Side-chain swaps in a nanobody modelled against ThiS

The starting design is a nanobody (VHH) that sits against the thiamine biosynthesis protein ThiS using its three CDR loops and part of its framework. All structures and outcomes described here are computed predictions, and none has been measured in the laboratory.

Target sequence: MLTDMTLQINGQTRSFPEPVPSTLDQVLLELGMKADRIAVERNGEIVPRTQWSETAVQSGDRLEVVHFVGGGSSASS

Starting nanobody sequence: QVQLQESGGGLVQAGGSLRLSCAASGSISDEQLMTWYRQAPGKQREWVATMYDEDELFYASSVEGRFTLSRDNAKNTVYLQMNSLKPEDTAVYYCNLHQGRRAYWGQGTQVTVSS

Predicted structure:
């Protein structure tokens, strides 16, 4: 049994081994996600990008990572 | 301080459209994050859409393709155009503004979609 942290990300459970991420920016880094052109919702609330490094995550947290859509439609702008 | 005023809610038939407005007044800065949330009776509040910048828009998957954000900078107002409405879109819609290290909320506007 590992002391992994588990998060629900985009509806899927993801385990993070030691050293476990402690903040949103660390989680995104572990996922290989670039900060630009994404938004992050934590437990039902959008977390501003400027607050990601200050936002603690805990095992059982639910994250939704959303990519930029461009101009408010599915069409390219 | 910033005040937010939602408007444009109401009763509409399924398949119909509404446009919500969120007007901001007070000490408005250039760096804003405007978000719409909604909450149906007995459910947790749910994220709907976010505008980081005039050209950087994000939508929840449940509304993508049906809802559209836009902005009138002269009026400090963000709009949520809601098309192809479904009964499950029924909720109180709240706008939220992050500016600096502060967050501001409107009082909400009711949207009811009848089948």
């Amino acid at each position: 049994m590992l002391t992994d942290m588990t998060l629900q990300i985009n509806g899927q459970t993801r385990s993070f081994p030691e050293p476990v991420p402690s903040t949103l920016d660390q989680v995104l880094l572990e996922l290989g996600m670039k900060a630009d052109r994404i938004a992050v919702e934590r437990n039902g609330e959008i977390v501003p990008r400027t607050q990601w490094s200050e936002t603690a995550v805990q095992s059982g947290d639910r994250l939704e990572v959303v990519h930029f859509v461009g101009g408010g439609s599915s069409a390219s702008s | 301080q910033v005040q937010l005023q939602e408007s444009g809610g109401g009763l509409v038939q399924a398949g119909g459209s509404l446009r919500l407005s969120c007007a901001a007044s007070g000490s408005i800065s250039d760096e804003q994050l405007m978000t719409w949330y909604r909450q149906a009776p007995g459910k947790q509040r749910e994220w709907v859409a976010t505008m980081y910048d005039e050209d950087e828009l994000f939508y929840a998957s449940s509304v993508e393709g049906r809802f559209t954000l836009s902005r009138d900078n002269a009026k400090n107002t963000v709009y949520l155009q809601m098309n192809s409405l479904k009964p499950e879109d029924t909720a109180v819609y709240y706008c939220n503004l992050h500016q600096g290290r502060r967050a501001y909320w409107g009082q909400g506007t009711q949207v009811t979609v009848s089948s």

Residues are numbered sequentially along each chain, without an antibody numbering scheme. In the binder's CDR2, Phe58 lies across target Arg37, Ile38, Ala39, Val66, His67 and Phe68, a surface formed largely by strands. Binder Tyr52 and Glu56 meet target Arg49, in a helix. Binder Leu33 in CDR1 and His98 in CDR3 rest on target Pro48, in a loop, while binder Arg101 forms a salt bridge with target Glu54. From the framework, Tyr37, Arg45 and Trp47 engage the target around Glu45 and Ile46.

Each mutant is built from and compared with the reference, the best design up to that point. Swaps always refer to binder residues.

1. Leu33 to Arg and Thr35 to Pro in CDR1, with Asp55 to Ser in CDR2, greatly reduce predicted binding. In the reference, Leu33 packs against target Pro48, while Thr35 and Asp55 only graze target Ile46 and Phe68, respectively. The mutant has no reliable pose. Arginine brings charge to a nonpolar contact and proline removes a backbone hydrogen-bond donor, so either could contribute. The starting design remains the reference.

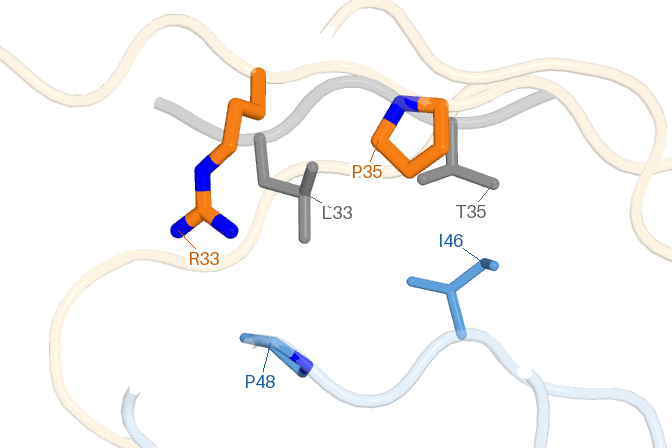
Leu33 to Arg and Thr35 to Pro are overlaid on the earlier pose near target Ile46 and Pro48, with old side chains in gray, new ones in orange and target residues in blue. These views use one predicted model apiece and draw its polar contacts as dashes; only those that persist from model to model count as bonds in the text.

2. With Glu56 to Ile and Phe58 to Ile, both in CDR2, the mutant underperforms in silico by a wide margin. Glu56 pairs with target Arg49 and touches target Phe68 in the reference, and Phe58 covers the strand surface. Isoleucine offers neither a charge nor a broad, flat ring. The lost coverage may explain why the mutant cannot be placed with confidence, although the two swaps are not separated.

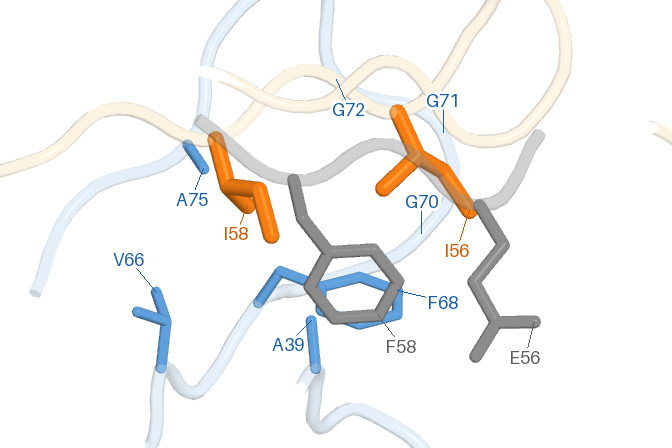
Phe58 to Ile and Glu56 to Ile are shown with target residues including Ala39, Val66 and Phe68.

3. Tyr52 to Asp in CDR2 and Arg102 to Asp in CDR3 cause a large drop in predicted binding. Tyr52 lies against target Arg49 and hydrogen-bonds to its backbone, whereas Arg102 has no persistent target contact. Aspartate might seem a natural partner for arginine, but it gives up the ring's reach and packing surface. No dependable pose emerges, and the charge reversal at binder position 102 may share the responsibility.

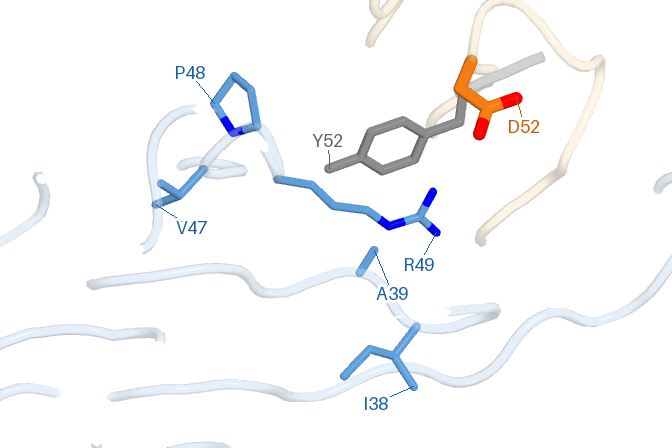
Tyr52 to Asp is superimposed on the earlier pose beside target Ala39, Val47, Pro48 and Arg49.

4. The mutant combining Glu31 to Asp and Gln32 to Asn in CDR1 with Glu54 to Asp in CDR2 underperforms in silico. Each swap shortens a side chain by one methylene while keeping its functional group. None of the original residues touches the target consistently, so the contacts do not explain the result or the mutant's uncertain placement.

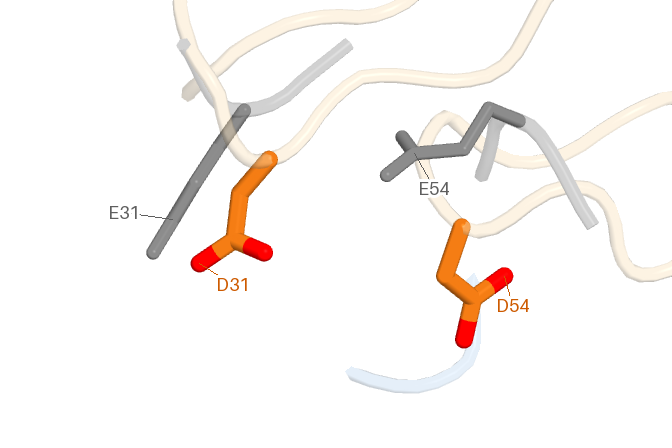
Glu31 to Asp and Glu54 to Asp are shown, with no target residue near enough to be drawn.

5. For Tyr52 to Phe and Asp55 to Ser, both in CDR2, predicted binding is sharply reduced. Phenylalanine keeps the ring that lies against target Arg49 but lacks the hydroxyl, and serine removes a charge that only brushes target Phe68. The pose becomes unreliable. Tyrosine's hydrogen-bonding ability may matter, but Asp55 to Ser also appears in mutant 1 and could itself be harmful.

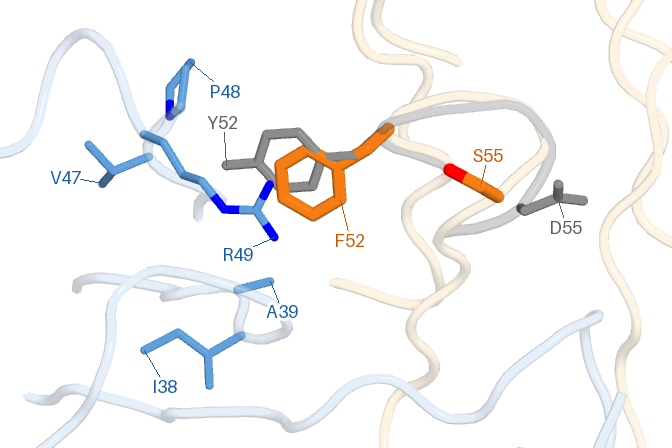
Tyr52 to Phe and Asp55 to Ser are laid onto the earlier pose near target Ala39, Val47, Pro48 and Arg49.

6. Thr35 to Tyr in CDR1 and Asp55 to Glu in CDR2 give a mutant that strongly underperforms in silico. The original residues make only marginal contact, with target Ile46 and Phe68, respectively. Both replacements are larger, and no convincing pose is found. Together with the earlier proline, the tyrosine suggests that binder position 35 may tolerate little change in shape, though neither is tested alone.

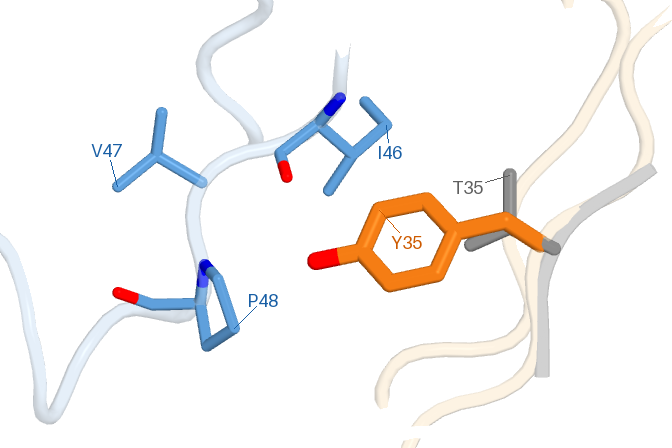
Thr35 to Tyr is overlaid on the earlier pose next to target Ile46, Val47 and Pro48.

7. With Thr50 to Ile and Leu57 to Val, both in CDR2, predicted binding is improved. Thr50 only grazes target Ile46, whereas the new isoleucine packs against it. Leu57 has a backbone hydrogen bond to target Val69, but the valine just brushes target Phe68 and Gly72, and binder Tyr59 also loses its contact with that Val69. Better nonpolar packing on target Ile46 plausibly outweighs these losses, although the gain belongs to the pair. This mutant becomes the reference.

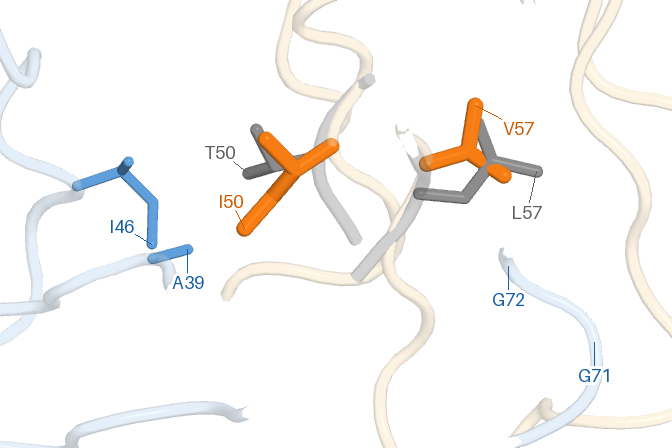
Leu57 to Val and Thr50 to Ile are shown with target Ala39, Ile46, Gly71 and Gly72.

8. Met51 to Asp and Glu56 to Trp, both in CDR2, reduce predicted binding. Met51 has no lasting contact with the target. In the current reference, Glu56 lies against target Arg37 and keeps its salt bridge to target Arg49. Tryptophan cannot form that bridge, but with no trustworthy pose it is unclear what the ring does instead or which swap is responsible.

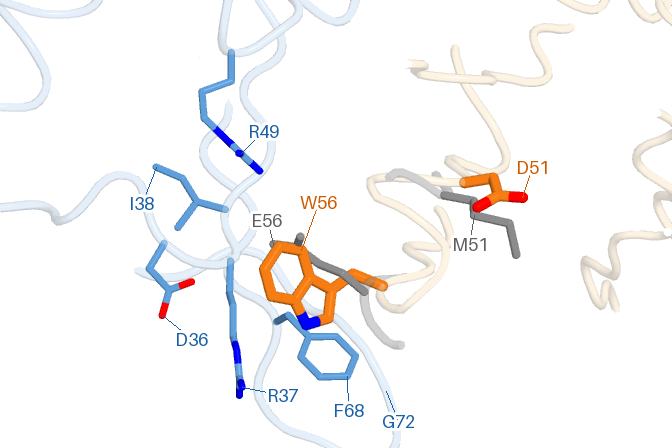
Glu56 to Trp and Met51 to Asp are shown with target residues including Arg37, Arg49 and Phe68.

9. The CDR2 mutant carrying Glu56 to Tyr and Phe58 to Ile underperforms heavily in silico. Tyrosine removes the charge paired with target Arg49, and isoleucine replaces the ring spanning target Ala39, Val66 and their neighbours. The complex is not confidently modelled. As in mutant 2, a compact, branched side chain may cover this surface poorly, though binder position 56 again changes alongside it.

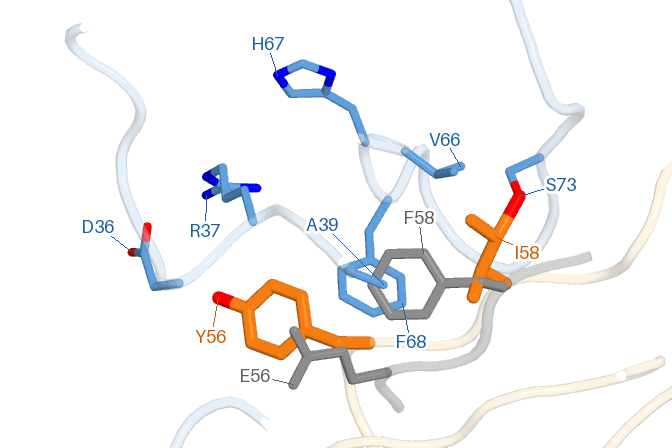
Phe58 to Ile and Glu56 to Tyr are shown with target residues including Arg37, Ala39, Val66 and Phe68.

10. Asp53 to Gly and Glu56 to Trp, both in CDR2, leave predicted binding much reduced. Asp53 makes no steady target contact in this reference, while Glu56 sits against target Arg37 and Arg49. The pair removes two negative charges from a loop facing these arginines and adds backbone flexibility. Those changes may be unfavorable in this setting, but the mutant yields no clear pose to examine.

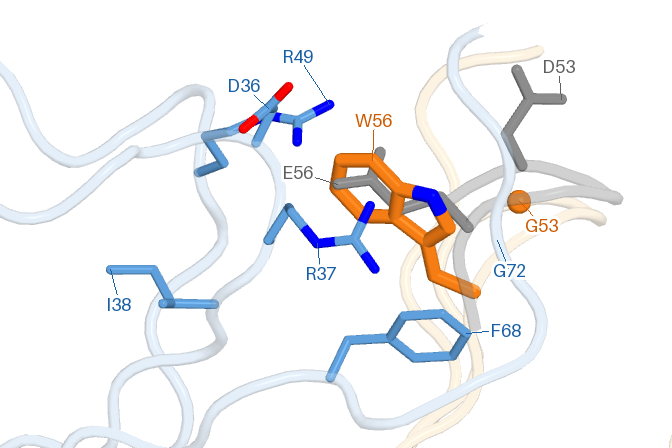
Glu56 to Trp and Asp53 to Gly are shown with target residues including Arg37, Arg49 and Phe68.

11. Combining Glu56 to Trp in CDR2 with Arg101 to Asn in CDR3 gives a mutant that underperforms in silico. The reference has salt bridges from binder Glu56 to target Arg49 and from binder Arg101 to target Glu54. Neither neutral replacement can maintain its bridge. Losing both together may account for the poorly defined pose.

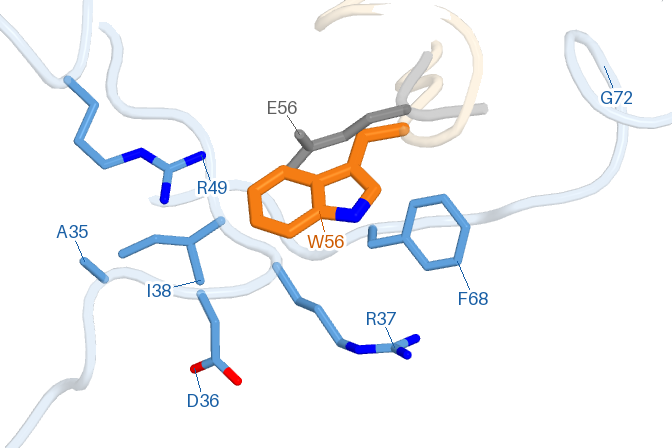
Glu56 to Trp is shown with target residues including Asp36, Arg37, Arg49 and Phe68.

12. With Tyr52 to Glu and Glu56 to Trp in CDR2, predicted binding is reduced. The ring and the acid that meet target Arg49 effectively trade places, and the mutant has no dependable placement. Keeping both kinds of chemistry in the loop is apparently insufficient. As with the aspartate in mutant 3, an acid may be a poor substitute for the tyrosine's packing.

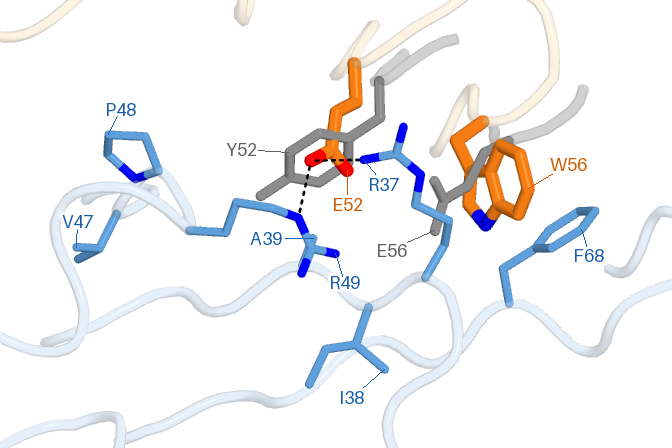
Tyr52 to Glu and Glu56 to Trp are shown with target residues including Arg37, Pro48 and Arg49.

13. The mutant with Phe58 to Met in CDR2 and His98 to Trp in CDR3 underperforms in silico. Methionine keeps the contacts with target Val66, His67 and Phe68 but loses those with Arg37, Ile38 and Ala39. Tryptophan retains the histidine's packing on target Pro48, reaches target Gln51 and hydrogen-bonds to the backbone of target Ile46. Elsewhere, binder Tyr52 gains target Pro48 and Phe68, while binder Trp47 loses target Glu41. The new contacts seemingly fail to compensate for the narrower coverage of the strands.

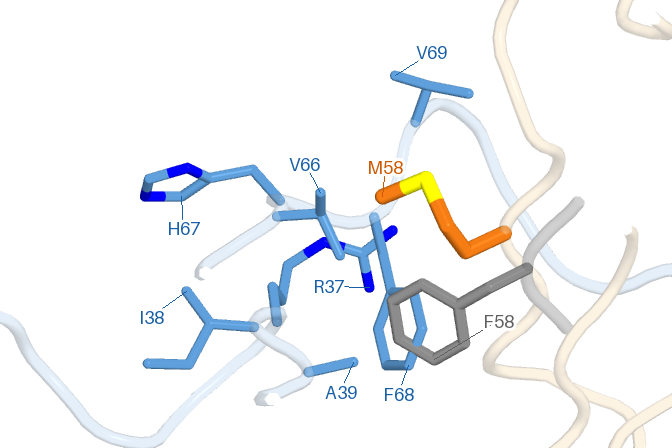
Phe58 to Met is shown with target residues including Arg37, Ile38, Ala39, Val66, His67 and Phe68.

14. With Glu31 to Thr in CDR1, and Glu56 to Trp and Tyr59 to Ile in CDR2, the mutant outperforms the reference in silico. Binder position 31 has no steady contact before or after. Trp56 gives up the salt bridge and packs against target Arg37 and Arg49, whose long, flat-ended side chains can suit an aromatic ring. Where Tyr59 only skims target Gly71 and Gly72, Ile59 makes a backbone hydrogen bond to target Ser73.

Binder Leu33 and Tyr37 also gain packing on target Ile46. Binder Tyr52 reaches target Ala39 but loses its hydrogen bond to the Arg49 backbone, and binder Trp47 leaves target Glu41. Since Trp56 also occurs in mutants 8, 10, 11 and 12, its value appears to depend on the accompanying swaps. All three swaps enter the reference.

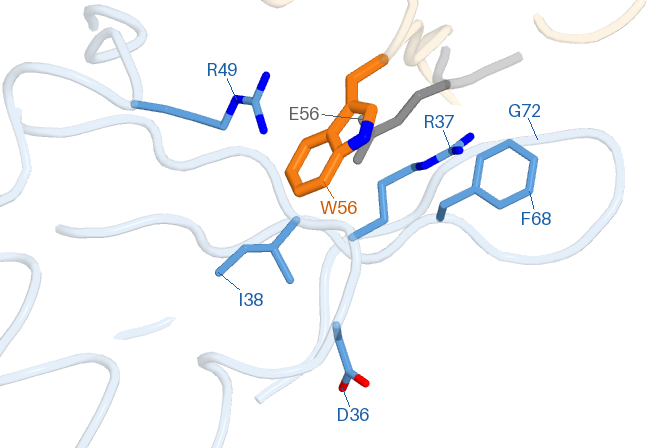
Glu56 to Trp is shown among target residues including Arg37, Ile38, Arg49 and Phe68.

15. Leu33 to Phe in CDR1 and Phe58 to Glu in CDR2 bring a steep fall in predicted binding. In the reference, Leu33 fits against target Ile46, Val47 and Pro48, and Phe58 covers the strand surface and reaches target Ser73. The mutant cannot be positioned reliably. A larger ring may crowd the first site, while glutamate puts a charge on the largely nonpolar second one.

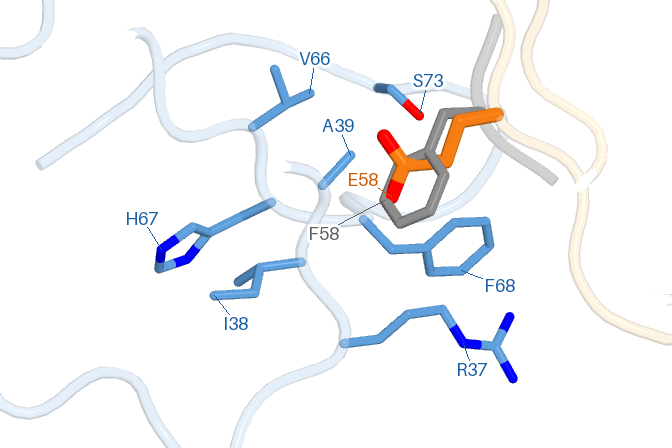
Phe58 to Glu is superimposed on the earlier pose near target Arg37, Ile38, Ala39, Val66 and Phe68.

16. Phe58 to Trp and Ile59 to His in CDR2, with Arg101 to Lys in CDR3, produce a mutant that underperforms severely in silico. The swaps alter the ring on the strands, the residue bonded to target Ser73 and the partner of target Glu54. No reliable pose results. Tryptophan may be too bulky, and lysine keeps the charge without arginine's hydrogen-bonding geometry, but the effects cannot be separated.

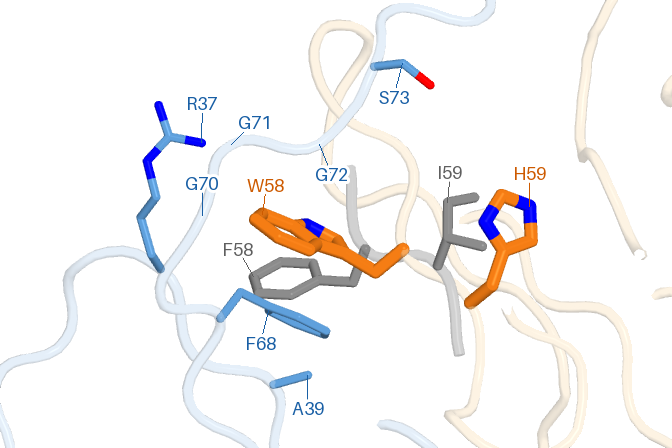
Phe58 to Trp and Ile59 to His are shown with target residues including Arg37, Ala39, Phe68 and Ser73.

17. For Met51 to Asp and Asp53 to Gly, both in CDR2, predicted binding is improved. Neither Met51 nor its replacement touches the target consistently. Asp53 forms a salt bridge with target Arg49 in this reference, and glycine leaves only a glancing contact. However, binder Tyr52 gains a backbone hydrogen bond to target Arg49, and binder Asp55 gains one to target Arg37. The pair may let the loop settle more closely against the target. Each swap appears in an earlier underperforming mutant (8 or 10), which again points to context. Both are retained.

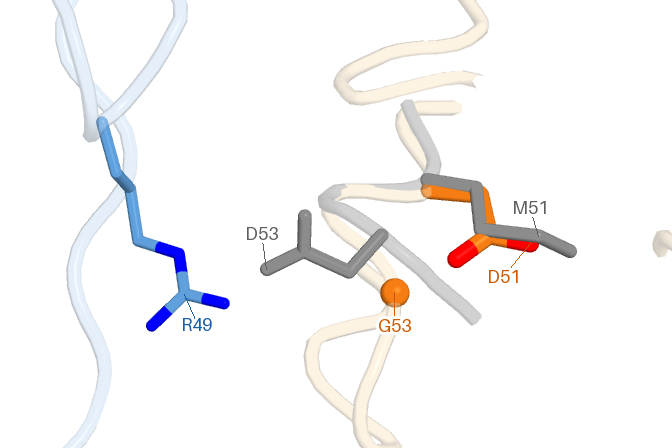
Asp53 to Gly and Met51 to Asp are shown with target Arg49.

Mutant 17 is the best design overall, with a confidently modelled interface and greatly improved predicted binding relative to the start. It carries Glu31 to Thr, Thr50 to Ile, Met51 to Asp, Asp53 to Gly, Glu56 to Trp, Leu57 to Val and Tyr59 to Ile.

Final nanobody sequence: QVQLQESGGGLVQAGGSLRLSCAASGSISDTQLMTWYRQAPGKQREWVAIDYGEDWVFIASSVEGRFTLSRDNAKNTVYLQMNSLKPEDTAVYYCNLHQGRRAYWGQGTQVTVSS

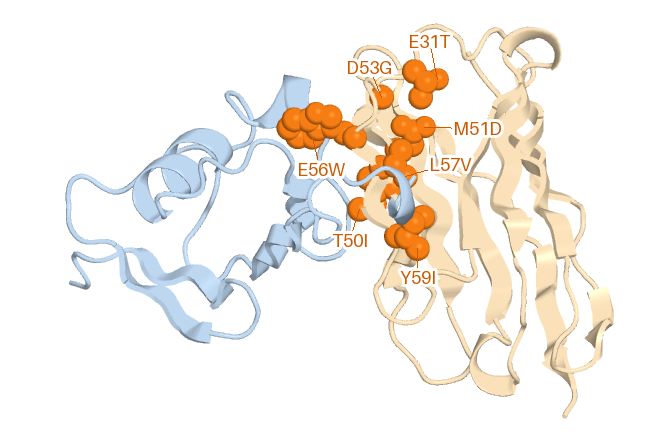
The whole final complex is shown with the target in pale blue, the binder in pale orange and the side chains that differ from the start as orange spheres.

Against ThiS, the predictions favor broad aromatic packing through CDR2, bearing in mind that no swap is tested alone. Binder Phe58 covers the surface around target Ala39 and Val66. Binder Tyr52 lies along target Ala39 and Ile46 through Arg49, with hydrogen bonds to the backbones of target Val40, Val47 and Arg49. In the final loop setting, binder Trp56 suits target Arg37 and Arg49.

Target Ile46 and Pro48 are best served in these models by nonpolar packing from binder Leu33 and Ile50, supported by Tyr37, Trp47 and His98. Complementary charges complete the interface: binder Arg45 meets target Glu45, binder Glu54 meets target Arg49, and binder Arg101 meets target Glu54. Binder Gln32 adds a hydrogen bond to target Thr50.

The predictions disfavor replacing binder Phe58 or Tyr52, even with another aromatic, and putting charge on the nonpolar contacts. Every mutant that alters binder Leu33, Thr35, Asp55 or Arg101 also underperforms in silico, so these positions call for caution. The remaining CDR2 positions offer the most room for change, provided that swaps are judged in combination.